# A minibinder along a strand of a PEP-CTERM protein

One phenylalanine on the target presents both its ring and its backbone to the binder, so that side-chain packing and strand pairing meet at a single residue. It belongs to a PEP-CTERM protein-sorting domain-containing protein from the Telluria group, paired here with a 68-residue minibinder. All structures and binding effects below are computed estimates, and only experiments could confirm them.

Target sequence: MKPCMRHLAAGVTATLLLFNFSATAHAAVADASSADATLAGSPADAFVFVSGWNPHAGPDGNRSGLAPAFDPYGSGAWTLLDKYDHRADFRNLGPLRFTFSETSSTTGVWSVTNTSATTGVTLDLAFAIHAGSPGAAWLFDDQAILPGQTLDGTWEVRWTNRAGVPPDFSSLALFGRDVVFAPVPEPGAVGMLLAGLGVLFLRRRQRS

Starting binder: MPKVTAEELDDALAAAAAIAAMIKDDTGADEVTIRLEEAEREDPDKPWRYRFEYTTSDGDEYTAIIER

The two are predicted to dock like this:
């Protein structure tokens, strides 16, 4: 179902929606989607785009819409993990290290590495880009990153400004929710047994 | 007008409220008028895609899209 809607000049309390059933020429922002960013070969689980939003702004990033935007996937506070722009490189203050590269001004790659030798991490990860006046965030829910593991991703800006031109990348912010670090047992005969039981224990208790 | 369930309406309103709060915080506007311009779902096991248009009391316009 793909309804096209005309503007409804009613306030928030009005629930009347006018649908235009004619196909319309595609708007530039209508092309942007959760598929425009990937991590470990998978597209994002969810996506939010807001004109006028700069997720990189401020010392802790501007995360004020992330919790309600992504609440079907979990609750909890979002915290800034790191941020980057052309003037200031990543801060690298925690065990998660990020890279970001432009293949063009609107496309590229990124990665996250767990630099701990012994501690795995699970988290929900929000990858947020500012380009032009809008910002967008892509949710990668329930990520697990083993000690020393790197996950690789891609990104693309698929919106345009009013002139119909894709805006250049401006800045990046990365946010985490439900961040849990846990030691991973060392390999060995006993360690292999305990790791197998531990994986079954943790994953079986989450499955229904 | 297409039929919507109570759950679908609640979800769209929650999404609208979240983005409206962000726009009010970022702009300092007292009021935000919200219009749901598009709601689509390709099949029942796929996420909804919503497009909202917001107008602040100053007359500025904002667009938001949520897929979830």
């Amino acid at each position: 179902m793909k309804p096209c809607m005309r503007h409804l000049a009613a306030g928030v309390t009005a629930t009347l929606l006018l649908f235009n059933f004619s196909a319309t020429a595609h708007a530039a922002v209508a092309d942007a989607s959760s598929a425009d960013a990937t991590l470990a070969g998978s597209p994002a689980d969810a996506f939010v785009f807001v004109s006028g939003w700069n997720p990189h702004a401020g010392p802790d990033g501007n995360r004020s819409g992330l919790a309600p935007a992504f609440d079907p996937y979990g609750s909890g506070a979002w915290t800034l993990l790191d941020k980057y722009d052309h003037r200031a490189d990543f801060r690298n203050l925690g065990p998660l290290r990020f890279t970001f590269s432009e293949t063009s001004s609107t496309t590229g790659v990124w990665s996250v590495t767990n630099t701990s030798a012994t501690t795995g991490v699970t988290l929900d990860l929000a990858f947020a880009i500012h380009a032009g006046s809008p910002g967008a965030a892509w949710l990668f829910d329930d990520q697990a990153i083993l000690p020393g593991q790197t996950l690789d991703g891609t990104w693309e800006v698929r919106w345009t400004n009013r002139a119909g031109v894709p805006p250049d990348f401006s800045s990046l912010a990365l946010f985490g929710r439900d961040v849990v670090f846990a030691p991973v047992p060392e390999p060995g005969a006993v360690g292999m047994l305990l790791a197998g039981l531990g994986v079954l224990f943790l994953r079986r208790r989450q499955r229904s | 007008m297409p039929k919507v369930t109570a759950e679908e309406l609640d979800d769209a309103l929650a999404a609208a409220a979240a983005i409206a709060a962000m726009i009010k915080d970022d702009t300092g506007a007292d009021e935000v008028t919200i219009r749901l311009e598009e709601a689509e779902r390709e099949d029942p096991d796929k996420p909804w895609r919503y497009r909202f248009e917001y107008t602040t009391s100053d007359g500025d316009e904002y667009t938001a899209i949520i897929e979830r």

The binder's third strand pairs with that phenylalanine, Phe47, and with target Phe49 and Ser51. Its first helix lies over target Val50, Trp53 and Pro68. Each mutant is made from and compared with the baseline, the best design so far.

## The paired strands and the loop beside them

The first mutant changes binder arginine 49 to isoleucine. The arginine reaches from the second strand to hydrogen-bond with the backbone of target Ala30 and Ala32. The mutant is predicted to bind far more weakly and is set aside. Isoleucine rests against target Val29, and the binder adopts a different pose. A hydrocarbon side chain cannot donate hydrogen bonds, so the binder has probably lost an anchor on this loop.

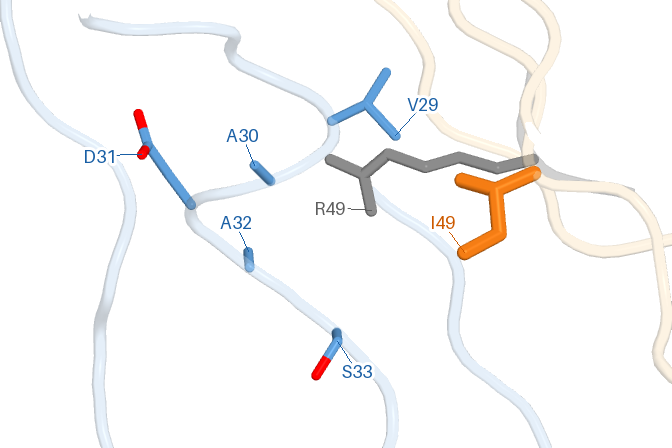
Binder arginine 49 to isoleucine beside target Val29 through Ser33, with the old side chain gray, the new one orange and the target blue. Dashes in these pictures mark polar contacts in a single prediction; the text follows the consensus of the predictions, so the two can differ.

Next comes alanine 64 to leucine, on the binder's third strand, where the alanine touches target Val50. This scores about level with the baseline, so alanine stays. Leucine only grazes target Val48, Phe49 and Val50, and the binder shifts, exchanging some contacts for others. The extra bulk seems to find no pocket to fill.

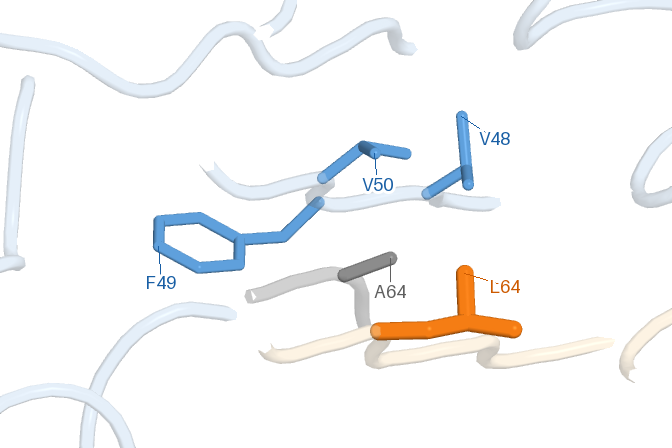
Alanine 64 to leucine, with target Val48, Phe49 and Val50.

On the same strand, tyrosine 62 to tryptophan replaces a ring that lies against target Ser51. The substitution is computed to be favorable, and this mutant becomes the baseline. The indole covers target Val50 and Gly52, while the binder shifts and its Asp26 loses a hydrogen bond to target Asn62. Glycine leaves its backbone exposed, and a broad, flat ring plausibly suits that surface and the nearby valine.

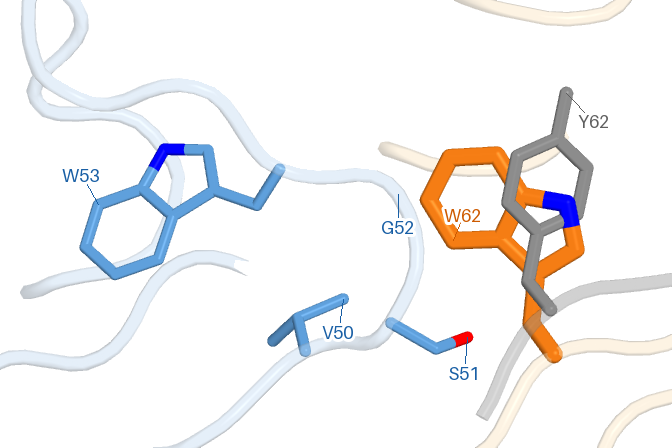
Tyrosine 62 to tryptophan, with target Val50 through Trp53.

## Both ends of the third strand

The following mutant combines tryptophan 62 to leucine, alanine 64 to valine and glutamate 67 to tyrosine. In the baseline, the tryptophan covers target Val50 and Gly52, and the alanine skims Phe49 and Val50. The glutamate lies against target Ser33 and Phe47 and hydrogen-bonds to the side chain and backbone of Ser34. The mutant scores far below the baseline. No reliable bound arrangement emerges, so there are no new contacts to read. Losing the indole or the carboxylate could be responsible, but the effects cannot be separated.

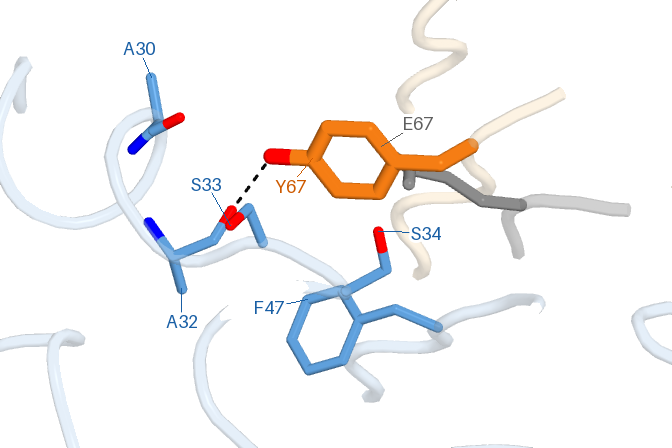
Glutamate 67 to tyrosine, with target Ser33, Ser34 and Phe47.

Another combination is glutamate 37 to histidine, tryptophan 62 to leucine and isoleucine 66 to histidine. On the target, the glutamate brushes Asn20, the tryptophan covers Val50 and Gly52, and the isoleucine touches Ala69. Predicted binding is far weaker. Binder His37 finds no lasting partner, His66 meets target Val48 and Ala69, and Leu62 lies against only target Ser51. Both mutants carrying Leu62 fare badly, which fits a preference for a large ring, although neither isolates it.

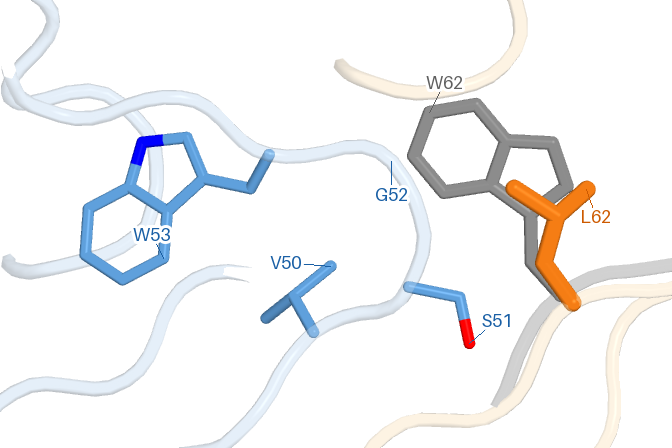
Tryptophan 62 to leucine, with target Val50 through Trp53.

## The rim and the C-terminus

Aspartate 11 to arginine reverses a charge on the binder's first helix, where the aspartate has no persistent target contact. The computed effect is roughly neutral, and aspartate is retained. The pose shifts, but arginine finds no steady partner either, which may be why the charge matters so little.

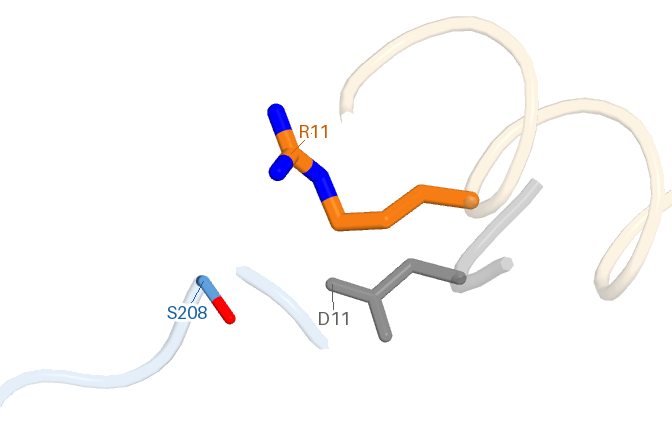
Aspartate 11 to arginine, with target Ser208.

At the binder's C-terminus, arginine 68 to aspartate replaces a residue that hydrogen-bonds to the backbone of target Pro68 and leans on Pro72. This scores below the baseline. The aspartate's backbone bonds to target Tyr73, and the shifted binder helix picks up contacts with target Ala69 and Pro72. These apparently do not compensate for a carboxylate's inability to donate a hydrogen bond to a backbone carbonyl.

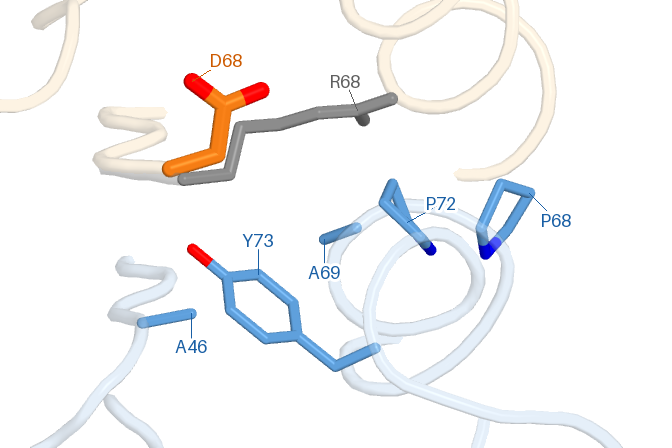
Arginine 68 to aspartate, with target Pro68, Ala69, Pro72 and Tyr73.

Glutamate 37 to aspartate shortens a side chain on the binder's first strand that only brushes target Asn20. Predicted binding is essentially unchanged, and the baseline stands. Aspartate makes no regular contact, suggesting that the original touch contributes little.

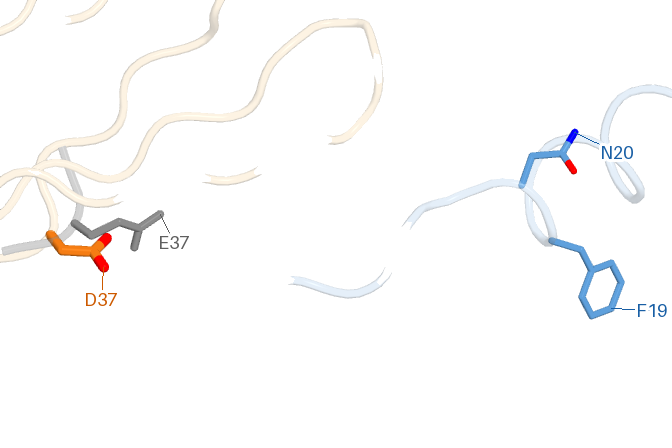
Glutamate 37 to aspartate, with target Phe19 and Asn20.

## Around the target's serines

The next mutant carries methionine 22 to histidine, threonine 63 to methionine and glutamate 67 to serine. Binder Met22 nestles among target Val50, Trp53 and Ser64, the threonine pairs through its backbone with target Ser51, and the glutamate holds target Ser33, Ser34 and Phe47. Together these substitutions are computed to be strongly unfavorable.

Histidine hydrogen-bonds to target Ser64 and touches Pro68 but leaves Val50 and Trp53, and binder Ile19 also comes away from that valine. The new methionine adds packing against target Val29 and Phe49. Serine keeps target Phe47 but loses Ser33 and Ser34. Since strand pairing survives, the cost probably lies in the lost helix packing, the lost polar contacts, or both.

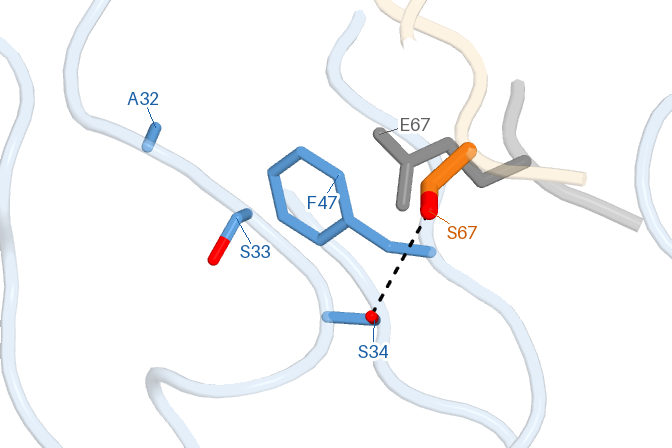
Glutamate 67 to serine, with target Ala32, Ser33, Ser34 and Phe47.

Glutamate 37 to asparagine then comes with arginine 49 to leucine and glutamate 67 to leucine. The old residues, respectively, graze target Asn20, bond to the backbone of target Val29, Ala30 and Ala32, and engage target Ser33, Ser34 and Phe47. This mutant is predicted to bind much more weakly. Asparagine just reaches target Pro3, binder Leu49 has no stable contact, and binder Leu67 retains only target Phe47. Stripping the hydrogen bonds from this stretch of the target is the likely cause, consistent with the isoleucine result at position 49.

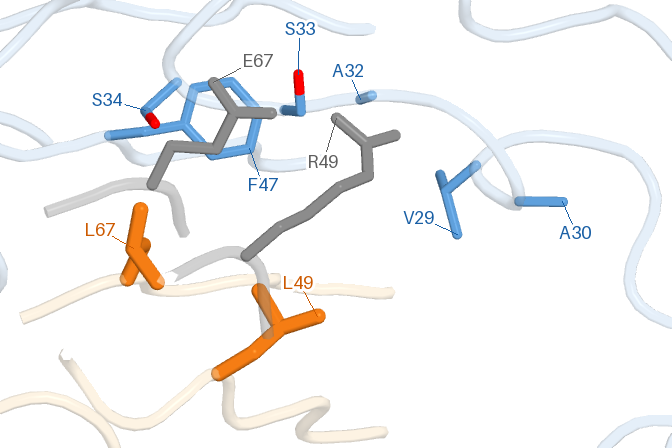
Glutamate 67 to leucine and arginine 49 to leucine, with target Val29, Ala30, Ala32, Ser34 and Phe47.

## The chain ends and the first helix

Methionine 1 to serine, aspartate 26 to glutamine and arginine 68 to glutamine arrive together. Of the old binder residues, only the arginine has steady contacts, with target Pro68 and Pro72. The mutant scores above the baseline and replaces it, carrying all three substitutions forward alongside Trp62.

Binder Gln26 hydrogen-bonds to the backbone of target Gly52, and binder Gln68 to that of target Ala69. The serine stays free, while a shift brings binder Asp11 against target Pro72. Glutamine can donate a hydrogen bond where aspartate cannot, which could explain a benefit at 26 and the contrast with aspartate at 68, but no single substitution can be credited.

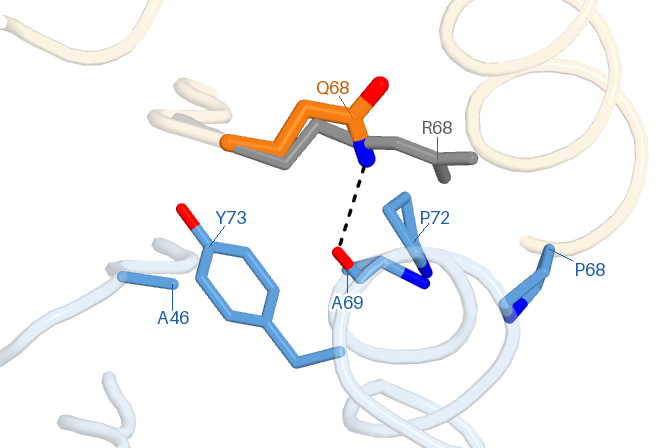
Arginine 68 to glutamine, with target Pro68, Ala69, Pro72 and Tyr73.

## The binder's sheet and its loops

Proline 47 to leucine is combined with aspartate 60 to glutamate and threonine 63 to valine. The proline skims target Asp45 and Tyr73, the aspartate has no regular partner, and the threonine's backbone bonds to target Ser51. The mutant scores on a par with the baseline and is not kept. Leucine makes only glancing contacts, glutamate makes none that last, and valine preserves the backbone bonds, so little seems to change at the interface.

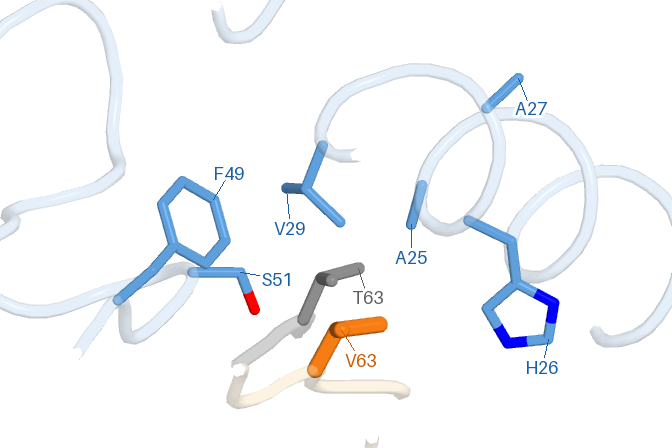
Threonine 63 to valine, with target Val29, Phe49 and Ser51.

Threonine 63 to valine also appears alone, again at the residue paired with target Ser51. It is computed to be about neutral, and threonine remains. The pairing is intact, presumably because it uses the main chain and both β-branched residues suit a strand.

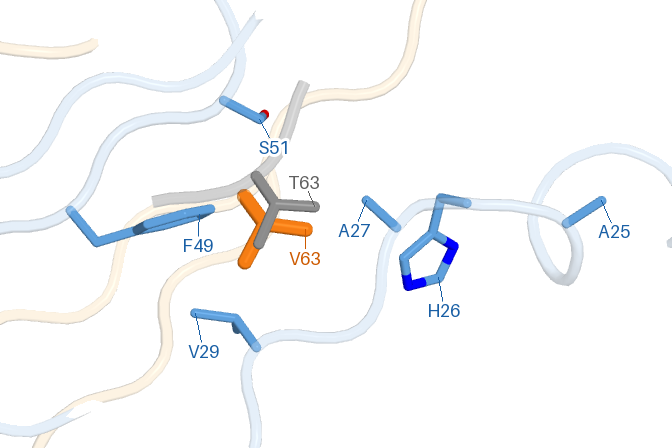
Threonine 63 to valine as a single substitution, with target Ala25 through Ala27, Phe49 and Ser51.

Glutamate 38 to serine, proline 47 to leucine and aspartate 58 to asparagine make up the next mutant. Among these binder residues, only the proline grazes the target, at Asp45 and Tyr73. Predicted binding hardly moves, and the baseline is unchanged. Leucine lightly touches target Ser34, Asp45, Ala46 and Tyr73, probably burying too little surface to matter, and the other two stay unengaged.

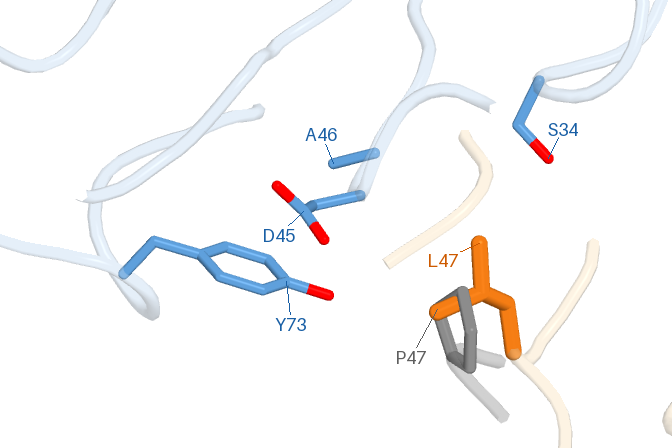
Proline 47 to leucine, with target Ser34, Asp45, Ala46 and Tyr73.

Taken alone, aspartate 58 to asparagine removes a charge from a binder loop position with no sustained target contact. It scores much like the baseline and is not adopted. Asparagine has no partner either, as expected for a position outside the interface.

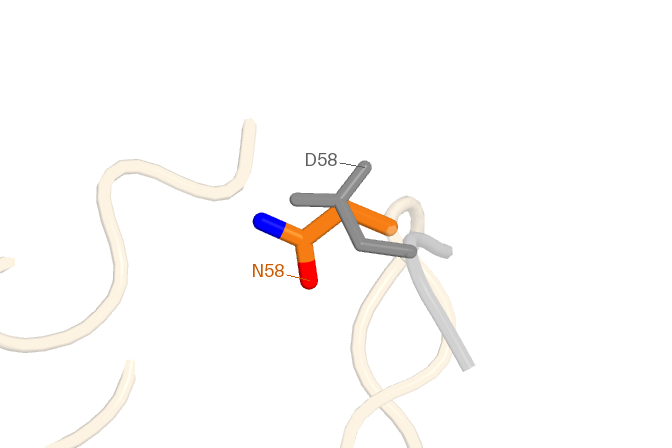
Aspartate 58 to asparagine, with no target residue near enough to draw.

Glutamate 31 to asparagine is joined by arginine 51 to tryptophan and isoleucine 65 to tyrosine. The glutamate brushes target Thr13 and the arginine target Ala23, while the isoleucine sits among target Val29, Phe47 and Phe49. The combination is computed to be highly unfavorable. Tyrosine keeps the isoleucine's partners, tryptophan settles against target His26 and Val29, and asparagine has no steady contact. The binder shifts, and its Arg49 loses its bonds to target Ala30 and Ala32. Two bulky rings near Val29 may crowd the arginine off the loop, though neither is tested alone.

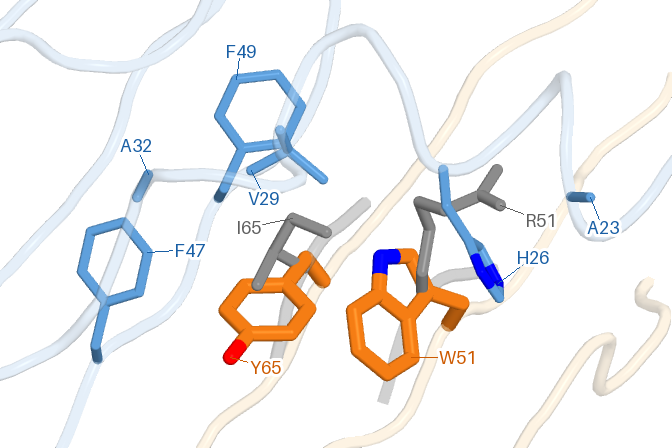
Isoleucine 65 to tyrosine and arginine 51 to tryptophan, with target His26, Val29, Phe47 and Phe49.

## The interface as a whole

The best design scores far above the start. It carries methionine 1 to serine, aspartate 26 to glutamine, tyrosine 62 to tryptophan and arginine 68 to glutamine.

Final binder: SPKVTAEELDDALAAAAAIAAMIKDQTGADEVTIRLEEAEREDPDKPWRYRFEYTTSDGDEWTAIIEQ

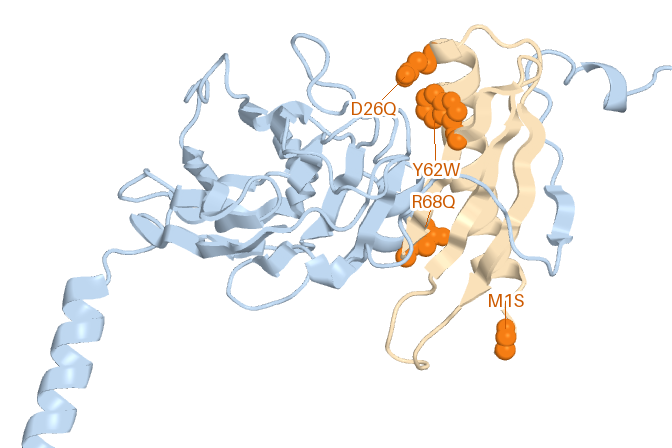
The final complex, with the target pale blue, the binder pale orange and the side chains that differ from the start as orange spheres.

The predictions favor a binder whose residues 63, 65 and 67 pair through their backbones with target Ser51, Phe49 and Phe47. The clearest side-chain preferences are tryptophan at 62, over target Val50 and Gly52, and arginine at 49, bonded to the backbone of target Ala30 and Ala32.

Less directly, the combined mutants support glutamate at 67 for target Ser34, methionine at 22 against target Val50 and Trp53, and isoleucine at 65 beside the target's phenylalanines. They also support hydrogen-bond donors such as glutamine at 26 and 68. Binder positions 11, 38, 47, 58 and 60 tolerate the substitutions tried, as do 37 and 63 when the change is conservative, and leucine at 64 adds nothing. The predictions disfavor aspartate at 68 and an aliphatic residue at 49, along with combinations that put leucine at 62, remove the carboxylate at 67 or place large rings at both 51 and 65.